# Mutating a nanobody against an Aeromonas winged helix protein

Our target is a winged helix-turn-helix domain-containing protein from Aeromonas, possibly just one domain of it.

Target sequence: MSNKNYKIAEDIIFSAAIFKLSKGERDIKLSNKEAELLEMLCDEAGSVIARGKLQETLWPNQDNTDTNLNRQILSLRRKLESIGLLDAIDTIPRVGYIFCAPVEISGEEEETVATDNIMPTPASMPQPRRQYSRRRYDQ

Starting nanobody, numbered sequentially along the chain: DVQLVESGGGLVQPGGSLRLSCAASESSFSLGNMAWYRQGPGEQRELVAVITSYLLLYYADSVKGRFTISRDNAKNMVYLLMSNLRPEDTAVYYCNRLSGGPWGQGTQVTVSS

Here is the predicted structure of the unmutated complex.
Amino acid sequence: MSNKNYKIAEDIIFSAAIFKLSKGERDIKLSNKEAELLEMLCDEAGSVIARGKLQETLWPNQDNTDTNLNRQILSLRRKLESIGLLDAIDTIPRVGYIFCAPVEISGEEEETVATDNIMPTPASMPQPRRQYSRRRYDQ
Amino acid sequence: DVQLVESGGGLVQPGGSLRLSCAASESSFSLGNMAWYRQGPGEQRELVAVITSYLLLYYADSVKGRFTISRDNAKNMVYLLMSNLRPEDTAVYYCNRLSGGPWGQGTQVTVSS
């Protein structure tokens, strides 16, 4: 779960890490799956996200997830509508979904410091409690 | 119910331009999120461009930089300006709401030397 805040349509804040939509003083809680779904949609706002990509990410290693996805889309739509965001998720038949409201990402993303990645972690941890895999016996 | 009528297609040479129009039959009808689709011979209909009710614009990779979708809410119209047309852009073009609705007859675009 990212620490991103998404500003949607100028007046709605989606706080992904705490599963919350807010508009002014109004807050709506999201379930874990609703928040994961909305985060994926907001990260790709304006692009079509295939059903299969959503299903694989939200329910990895599960079959027959069409009903799960349909239910989560419906539930998320209802919550978005209840806070005043109409027409925010559309279905592209036989393809997937698209998030139709403007999204600005803000908040505490980890800043990427590209040059600081050249300092590898010292190998000072050969590591601790493992002395015992040691059934080498029987040889 | 509300009908969407496409127009502006025609025969054009490669590299040419066309502007397609999409009109709703009732001025009080909210268009919502709108899109252009196209269907070539023997192909399935594919999404070309989207304009949302929040004025976000999205394009298929095959048309990025060449096509421009726009809308005029006062006239209840959606447009697709197609530039630098290629033979593979030949198709029947349709507009529709993303939320669904009946398809119009479309407008034929043919790009041929």
């Amino acid at each position: 779960m990212s620490n991103k805040n998404y500003k949607i349509a100028e007046d709605i804040i989606f706080s992904a890490a705490i599963f919350k939509l807010s508009k002014g003083e109004r807050d709506i809680k999201l379930s874990n799956k609703e928040a994961e779904l909305l985060e994926m949609l907001c990260d790709e706002a304006g692009s079509v996200i295939a059903r299969g990509k959503l299903q694989e990410t939200l329910w990895p290693n599960q079959d027959n997830t069409d009903t799960n996805l349909n239910r989560q889309i419906l539930s998320l739509r209802r919550k978005l509508e209840s806070i005043g965001l109409l027409d925010a998720i559309d279905t592209i038949p036989r393809v997937g979904y698209i998030f139709c409201a403007p999204v600005e990402i803000s908040g505490e993303e980890e800043e990427t410091v590209a040059t600081d990645n050249i300092m590898p972690t010292p190998a000072s941890m050969p590591q601790p409690r493992r002395q015992y895999s040691r059934r080498r016996y029987d040889q | 119910d509300v009908q969407l009528v496409e127009s502006g297609g025609g025969l054009v040479q490669p590299g040419g331009s066309l502007r397609l129009s999409c009109a709703a039959s009732e001025s009080s009808f909210s268009l919502g999120n709108m899109a252009w689709y196209r269907q070539g011979p023997g192909e399935q209909r594919e999404l070309v461009a989207v304009i949302t009710s929040y004025l976000l614009l999205y394009y298929a990779d095959s048309v990025k930089g060449r096509f421009t979708i726009s809308r005029d809410n006062a006239k209840n119209m959606v447009y697709l300006l197609m530039s630098n047309l290629r033979p593979e852009d030949t198709a029947v073009y349709y507009c529709n709401r993303l939320s669904g609705g009946p398809w119009g007859q479309g407008t034929q675009v043919t790009v041929s030397s």

Every structure and outcome we discuss is computed from a predicted binding interface, and none is measured.

## Candidate 1: Y54→W

We begin in the binder's CDR2 with Y54→W. The tyrosine rests against target A9, L85, A101 and P102, and hydrogen-bonds to the L86 backbone.

Once Y54→W is introduced, the predicted interaction strengthens, so we keep it. In a shifted pose, tryptophan gives up target A9 and the hydrogen bond but adds D87 and C100. Its larger ring probably spans these loops better.

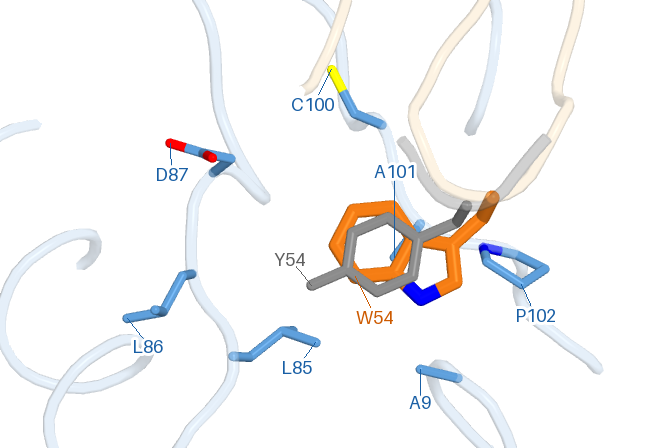
Y54→W beside target L85, D87, C100 and P102, with the old side chain gray, the new one orange and target residues blue. Each close-up shows one of several predicted models, with close polar atoms joined by dashes; the text counts only contacts that most of the models share.

## Candidate 2: T52→F + Y58→W

Now take two CDR2 mutations, T52→F + Y58→W. T52 touches target C100 and hydrogen-bonds to its backbone, while Y58 lies against target V48.

For binding, this pair is predicted to be very harmful, and we drop it. The binder cannot be placed reliably. Crowding is plausible, since both side chains grow, but we cannot blame either alone.

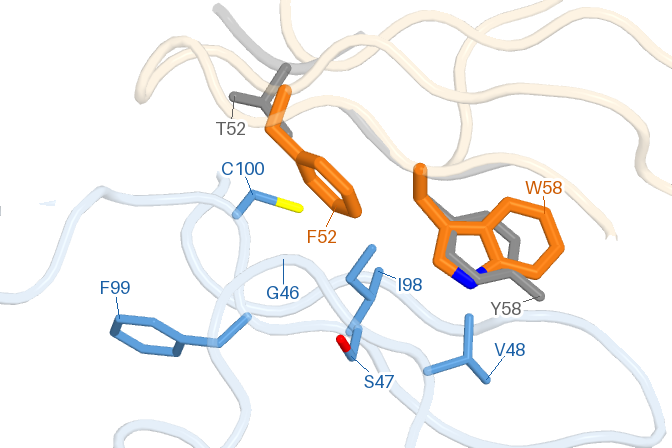
T52→F + Y58→W, laid onto the earlier pose near target V48, I98 and C100.

## Candidate 3: N33→S + L56→V

N33→S + L56→V shortens two side chains. N33, in CDR1, hydrogen-bonds to target D90 and the D87 backbone, and touches C100. L56, in CDR2, meets target A101 and P102.

Against the best design so far, this candidate's computed binding is better, and both mutations go forward. S33 retains only the bond to target D90, while V56 meets target G46, I98 and C100. As the pose shifts, binder V50 replaces L47 against target I92, T52 trades its bond to target C100 for contact with D90, and W54 bonds to the target's L86 backbone. Smaller residues may let the binder settle more favorably.

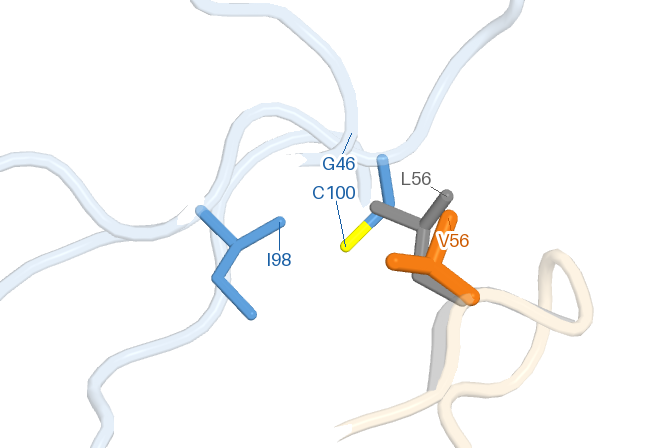
L56→V near target G46, I98 and C100, with the old binder laid onto the new pose.

## Candidate 4: S33→N

What if we reverse just one of those, with S33→N? The serine currently hydrogen-bonds to target D90.

With S33→N, predicted binding weakens sharply, so serine stays. Asparagine recovers target D87 and C100, and several other contacts revert, including the loss of W54's bond to target L86. This isolates position 33: at least alongside V56, serine does better despite touching less, probably through the pose it permits.

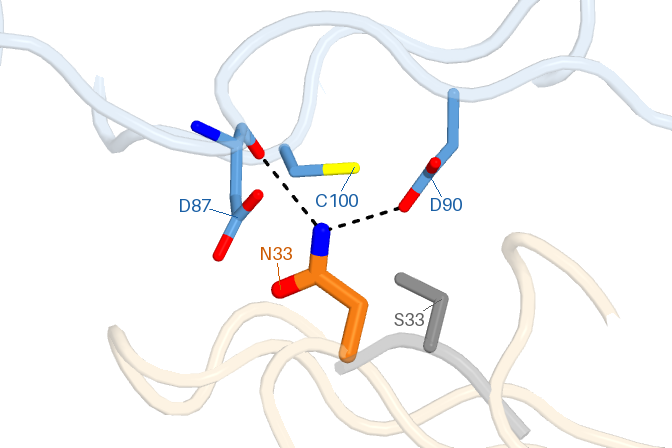
S33→N beside target D87, D90 and C100.

## Candidate 5: W54→Y

Next comes W54→Y. The tryptophan now lies against target L85, D87, C100, A101 and P102, and hydrogen-bonds to the L86 and D87 backbones.

The computed verdict is a loss, and we retain tryptophan. Tyrosine misses target L85 and the D87 backbone bond, and binder T52 leaves target D90. The smaller ring seems to cover this patch less completely.

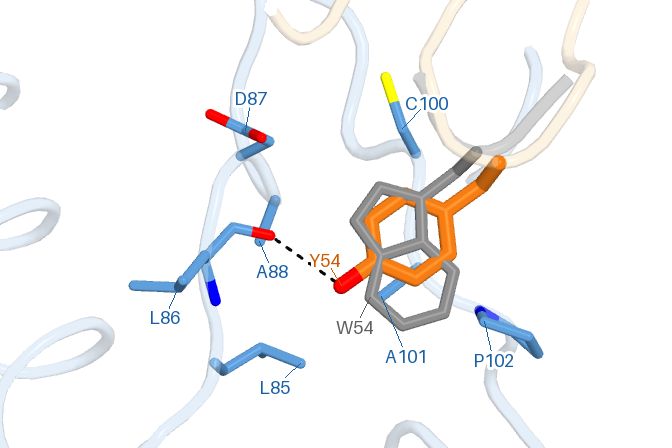
W54→Y among target L85, L86, D87 and P102.

## Candidate 6: Y58→N

Y58→N swaps a ring for a short amide. The tyrosine sits against target V48 and I92.

In the prediction, Y58→N appears to impair binding, so we set it aside. Asparagine hydrogen-bonds to target S47 and the G46 backbone. The pose shifts, and among other rearrangements W54 loses its bond to target D87. The new polar contacts apparently cannot replace a ring lying across hydrophobic side chains.

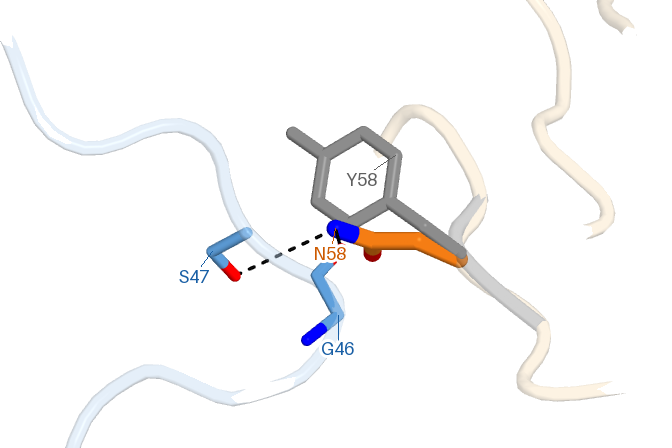
Y58→N near target G46 and S47, with the old binder laid onto the new pose.

## Candidate 7: S53→T + W54→Y

S53→T + W54→Y changes neighbors in CDR2. S53 only grazes target D87, while W54 spans the target loops around L85 and P102.

Once both are introduced, the modelled interaction weakens greatly, and neither is kept. No dependable pose emerges. Tyrosine alone is already unfavorable, and threonine may compound that, but we have no contacts to show how.

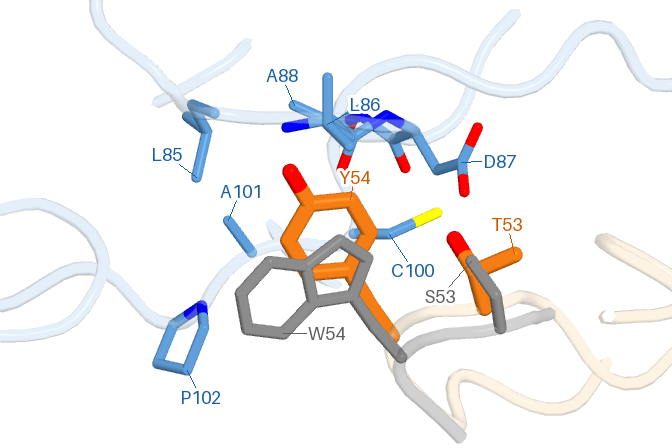
S53→T + W54→Y, laid onto the earlier pose beside target L85, D87 and P102.

## Candidate 8: S99→N

Let's move to CDR3 for S99→N. This serine has no consistent contact with the target.

The mutation is predicted to be beneficial, and it joins the best design so far. Asparagine hydrogen-bonds to the backbone of target T91, in a strand, and touches P93. Its extra reach probably outweighs the contacts that lapse: binder V50, T52 and L98 part from target I92, D90 and P93, respectively.

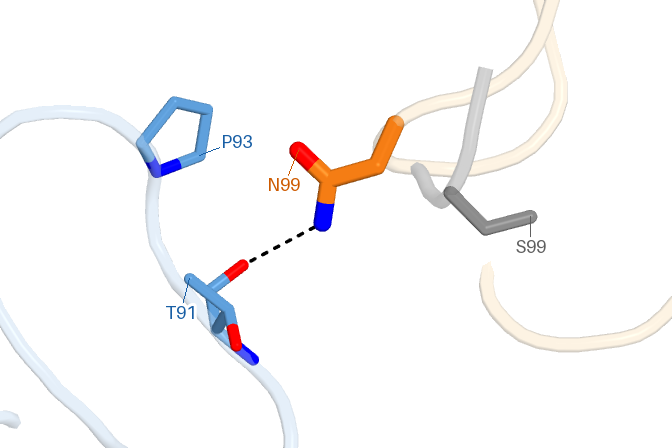
S99→N beside target T91 and P93.

## Candidate 9: W54→Y

Here is W54→Y with N99 in place. Tryptophan has the same loop contacts and backbone bonds as before, and also reaches target A9.

Compared with the best design so far, computed binding is far worse, so W54 remains. Tyrosine loses target A9, L85 and the D87 backbone bond, and binder S53 loses a bond to D87 too. Again, reduced coverage of the loops is the likely cause.

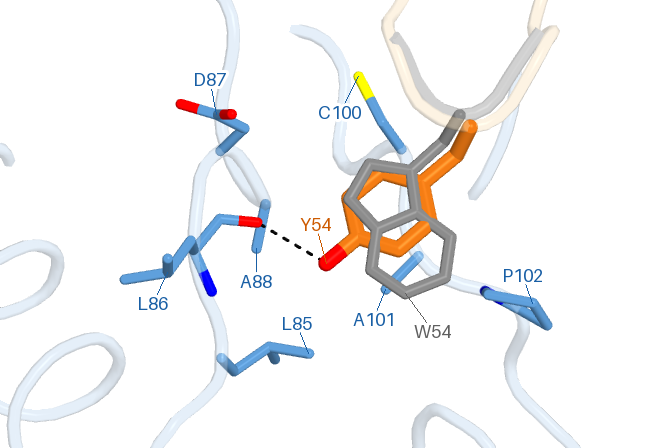
W54→Y near target L85, D87, C100 and A101.

## Candidate 10: Y58→K

Y58→K introduces a flexible, positively charged side chain. The tyrosine now covers target V48, I92 and I98.

With Y58→K, expected binding falls steeply, and we discard it. The binder adopts a different pose, with lysine against target G46. A charged chain probably makes a poor substitute for a ring on this nonpolar surface.

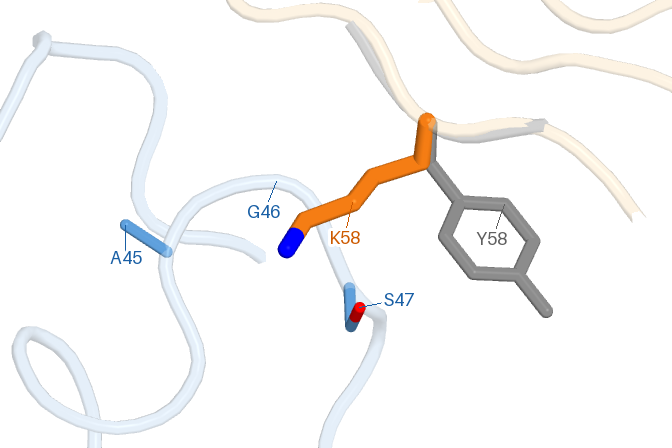
Y58→K near target A45, G46 and S47, with the old binder laid onto the new pose.

## Candidate 11: G32→S

Back in CDR1, G32→S adds a side chain where glycine makes no lasting target contact.

The predicted verdict is a large loss, so glycine stays. Serine finds no steady partner either, yet the pose shifts and binder S53 and W54 lose their bonds to target D87. Direct contacts don't explain this. Perhaps the loop needs a backbone shape that glycine adopts more easily.

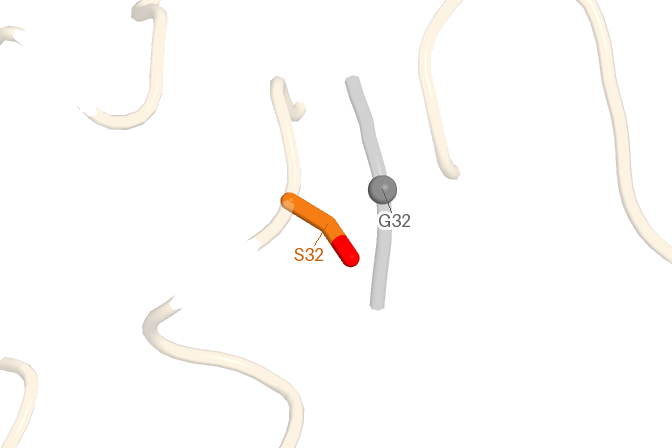
G32→S, with no target residue near enough to draw.

## Candidate 12: S33→K + Y58→L

Consider S33→K + Y58→L. S33 bonds to target D90, and Y58 covers target V48, I92 and I98.

Together they appear to impair modelled binding severely, and we keep neither. You might expect lysine to pair with the aspartate, but there is no trustworthy pose to inspect. Lysine's length, the missing ring, or both could be responsible.

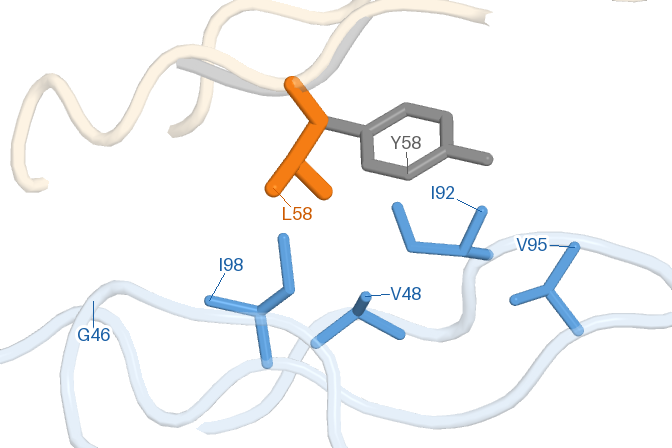
Y58→L, laid onto the earlier pose near target V48, I92 and I98.

## Candidate 13: S53→T

Now we see S53→T alone. At this stage the serine hydrogen-bonds to target D87.

Once threonine is introduced, the predicted interaction stays about the same, and we continue with serine. Threonine touches target D87 without the hydrogen bond, suggesting that this bond is dispensable when W54 is present.

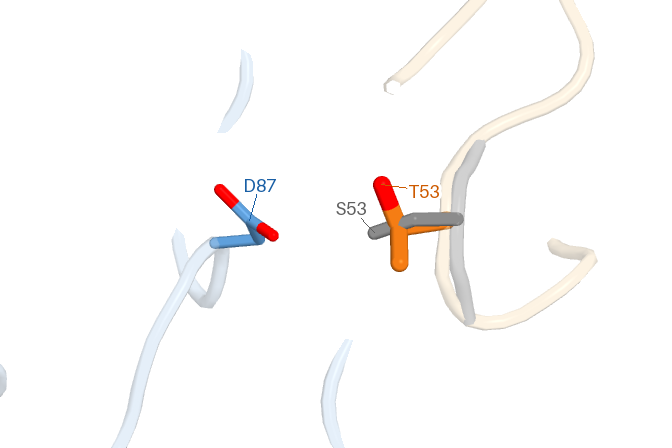
S53→T beside target D87.

## Candidate 14: W54→V

W54→V puts a small, branched residue where tryptophan contacts target A9, L85 to D87, and C100 to P102.

For binding, this is predicted to be very damaging, and we reject it. The pose is too uncertain to read. Valine presumably lacks the necessary reach, and its side chain cannot hydrogen-bond.

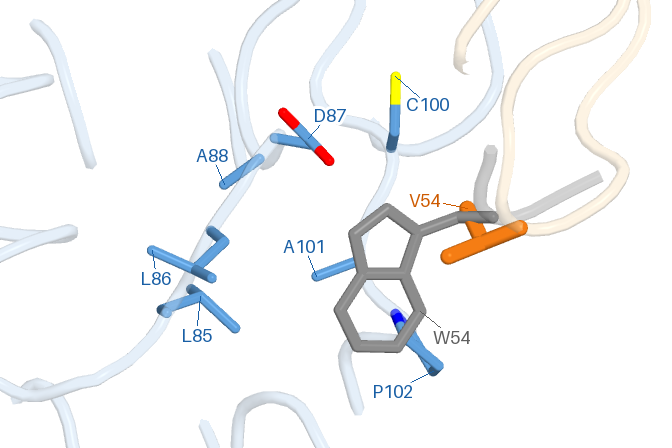
W54→V, laid onto the earlier pose among target L85, D87, C100 and P102.

## Candidate 15: Y58→I

Y58→I offers an aliphatic side chain where tyrosine meets target V48, I92 and I98.

Set against the best design so far, its computed binding is much worse, so tyrosine stays. Isoleucine keeps target V48 and I98 but loses I92, which binder L47 picks up. Binder Y37 engages target P93, while N99 slips off it. Hydrophobicity alone seems insufficient, and the ring's shape probably matters, though the contacts don't explain why the penalty is so large.

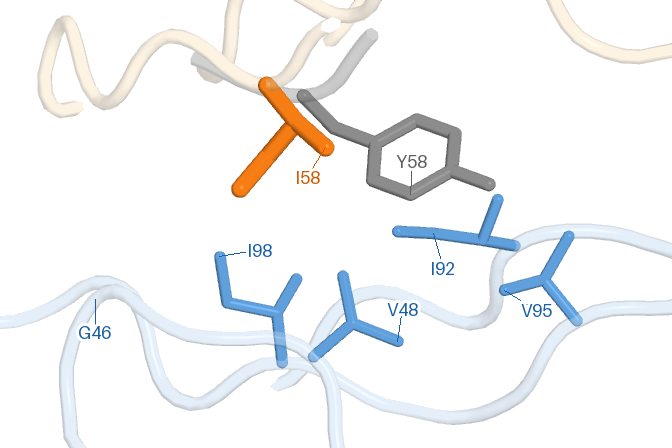
Y58→I beside target V48, I92 and I98.

## The resulting design: N33→S + Y54→W + L56→V + S99→N

Candidate 8 is our best overall. Its predicted binding is far better than the starting nanobody's, with moderate confidence in the modelled interface.

Final sequence: DVQLVESGGGLVQPGGSLRLSCAASESSFSLGSMAWYRQGPGEQRELVAVITSWLVLYYADSVKGRFTISRDNAKNMVYLLMSNLRPEDTAVYYCNRLNGGPWGQGTQVTVSS

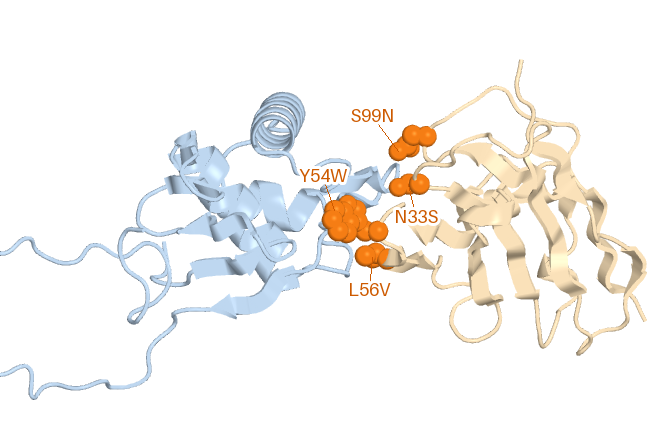
The whole final complex, with the target pale blue, the binder pale orange and the side chains that differ from the start as orange spheres.

So what does this target want? The predictions favor two aromatic anchors in CDR2. Tryptophan at 54 bridges the target loops around L85 and P102 and bonds to the L86 and D87 backbones. Tyrosine at 58 covers the hydrophobic patch of target V48, I92 and I98.

Around those anchors, they favor polar residues of suitable length: a short serine at binder position 33 for target D90, and asparagine at 99 for the target's T91 backbone. Binder V56 fits against target G46 and C100, though its own contribution is never isolated, and position 53 accepts serine or threonine beside W54.

The predictions argue against shrinking binder W54, removing the ring at 58, lengthening S33, replacing G32 with serine, or enlarging 52 and 58 together. They favor side chains that let the whole binder sit well, even when an alternative offers more local hydrogen bonds.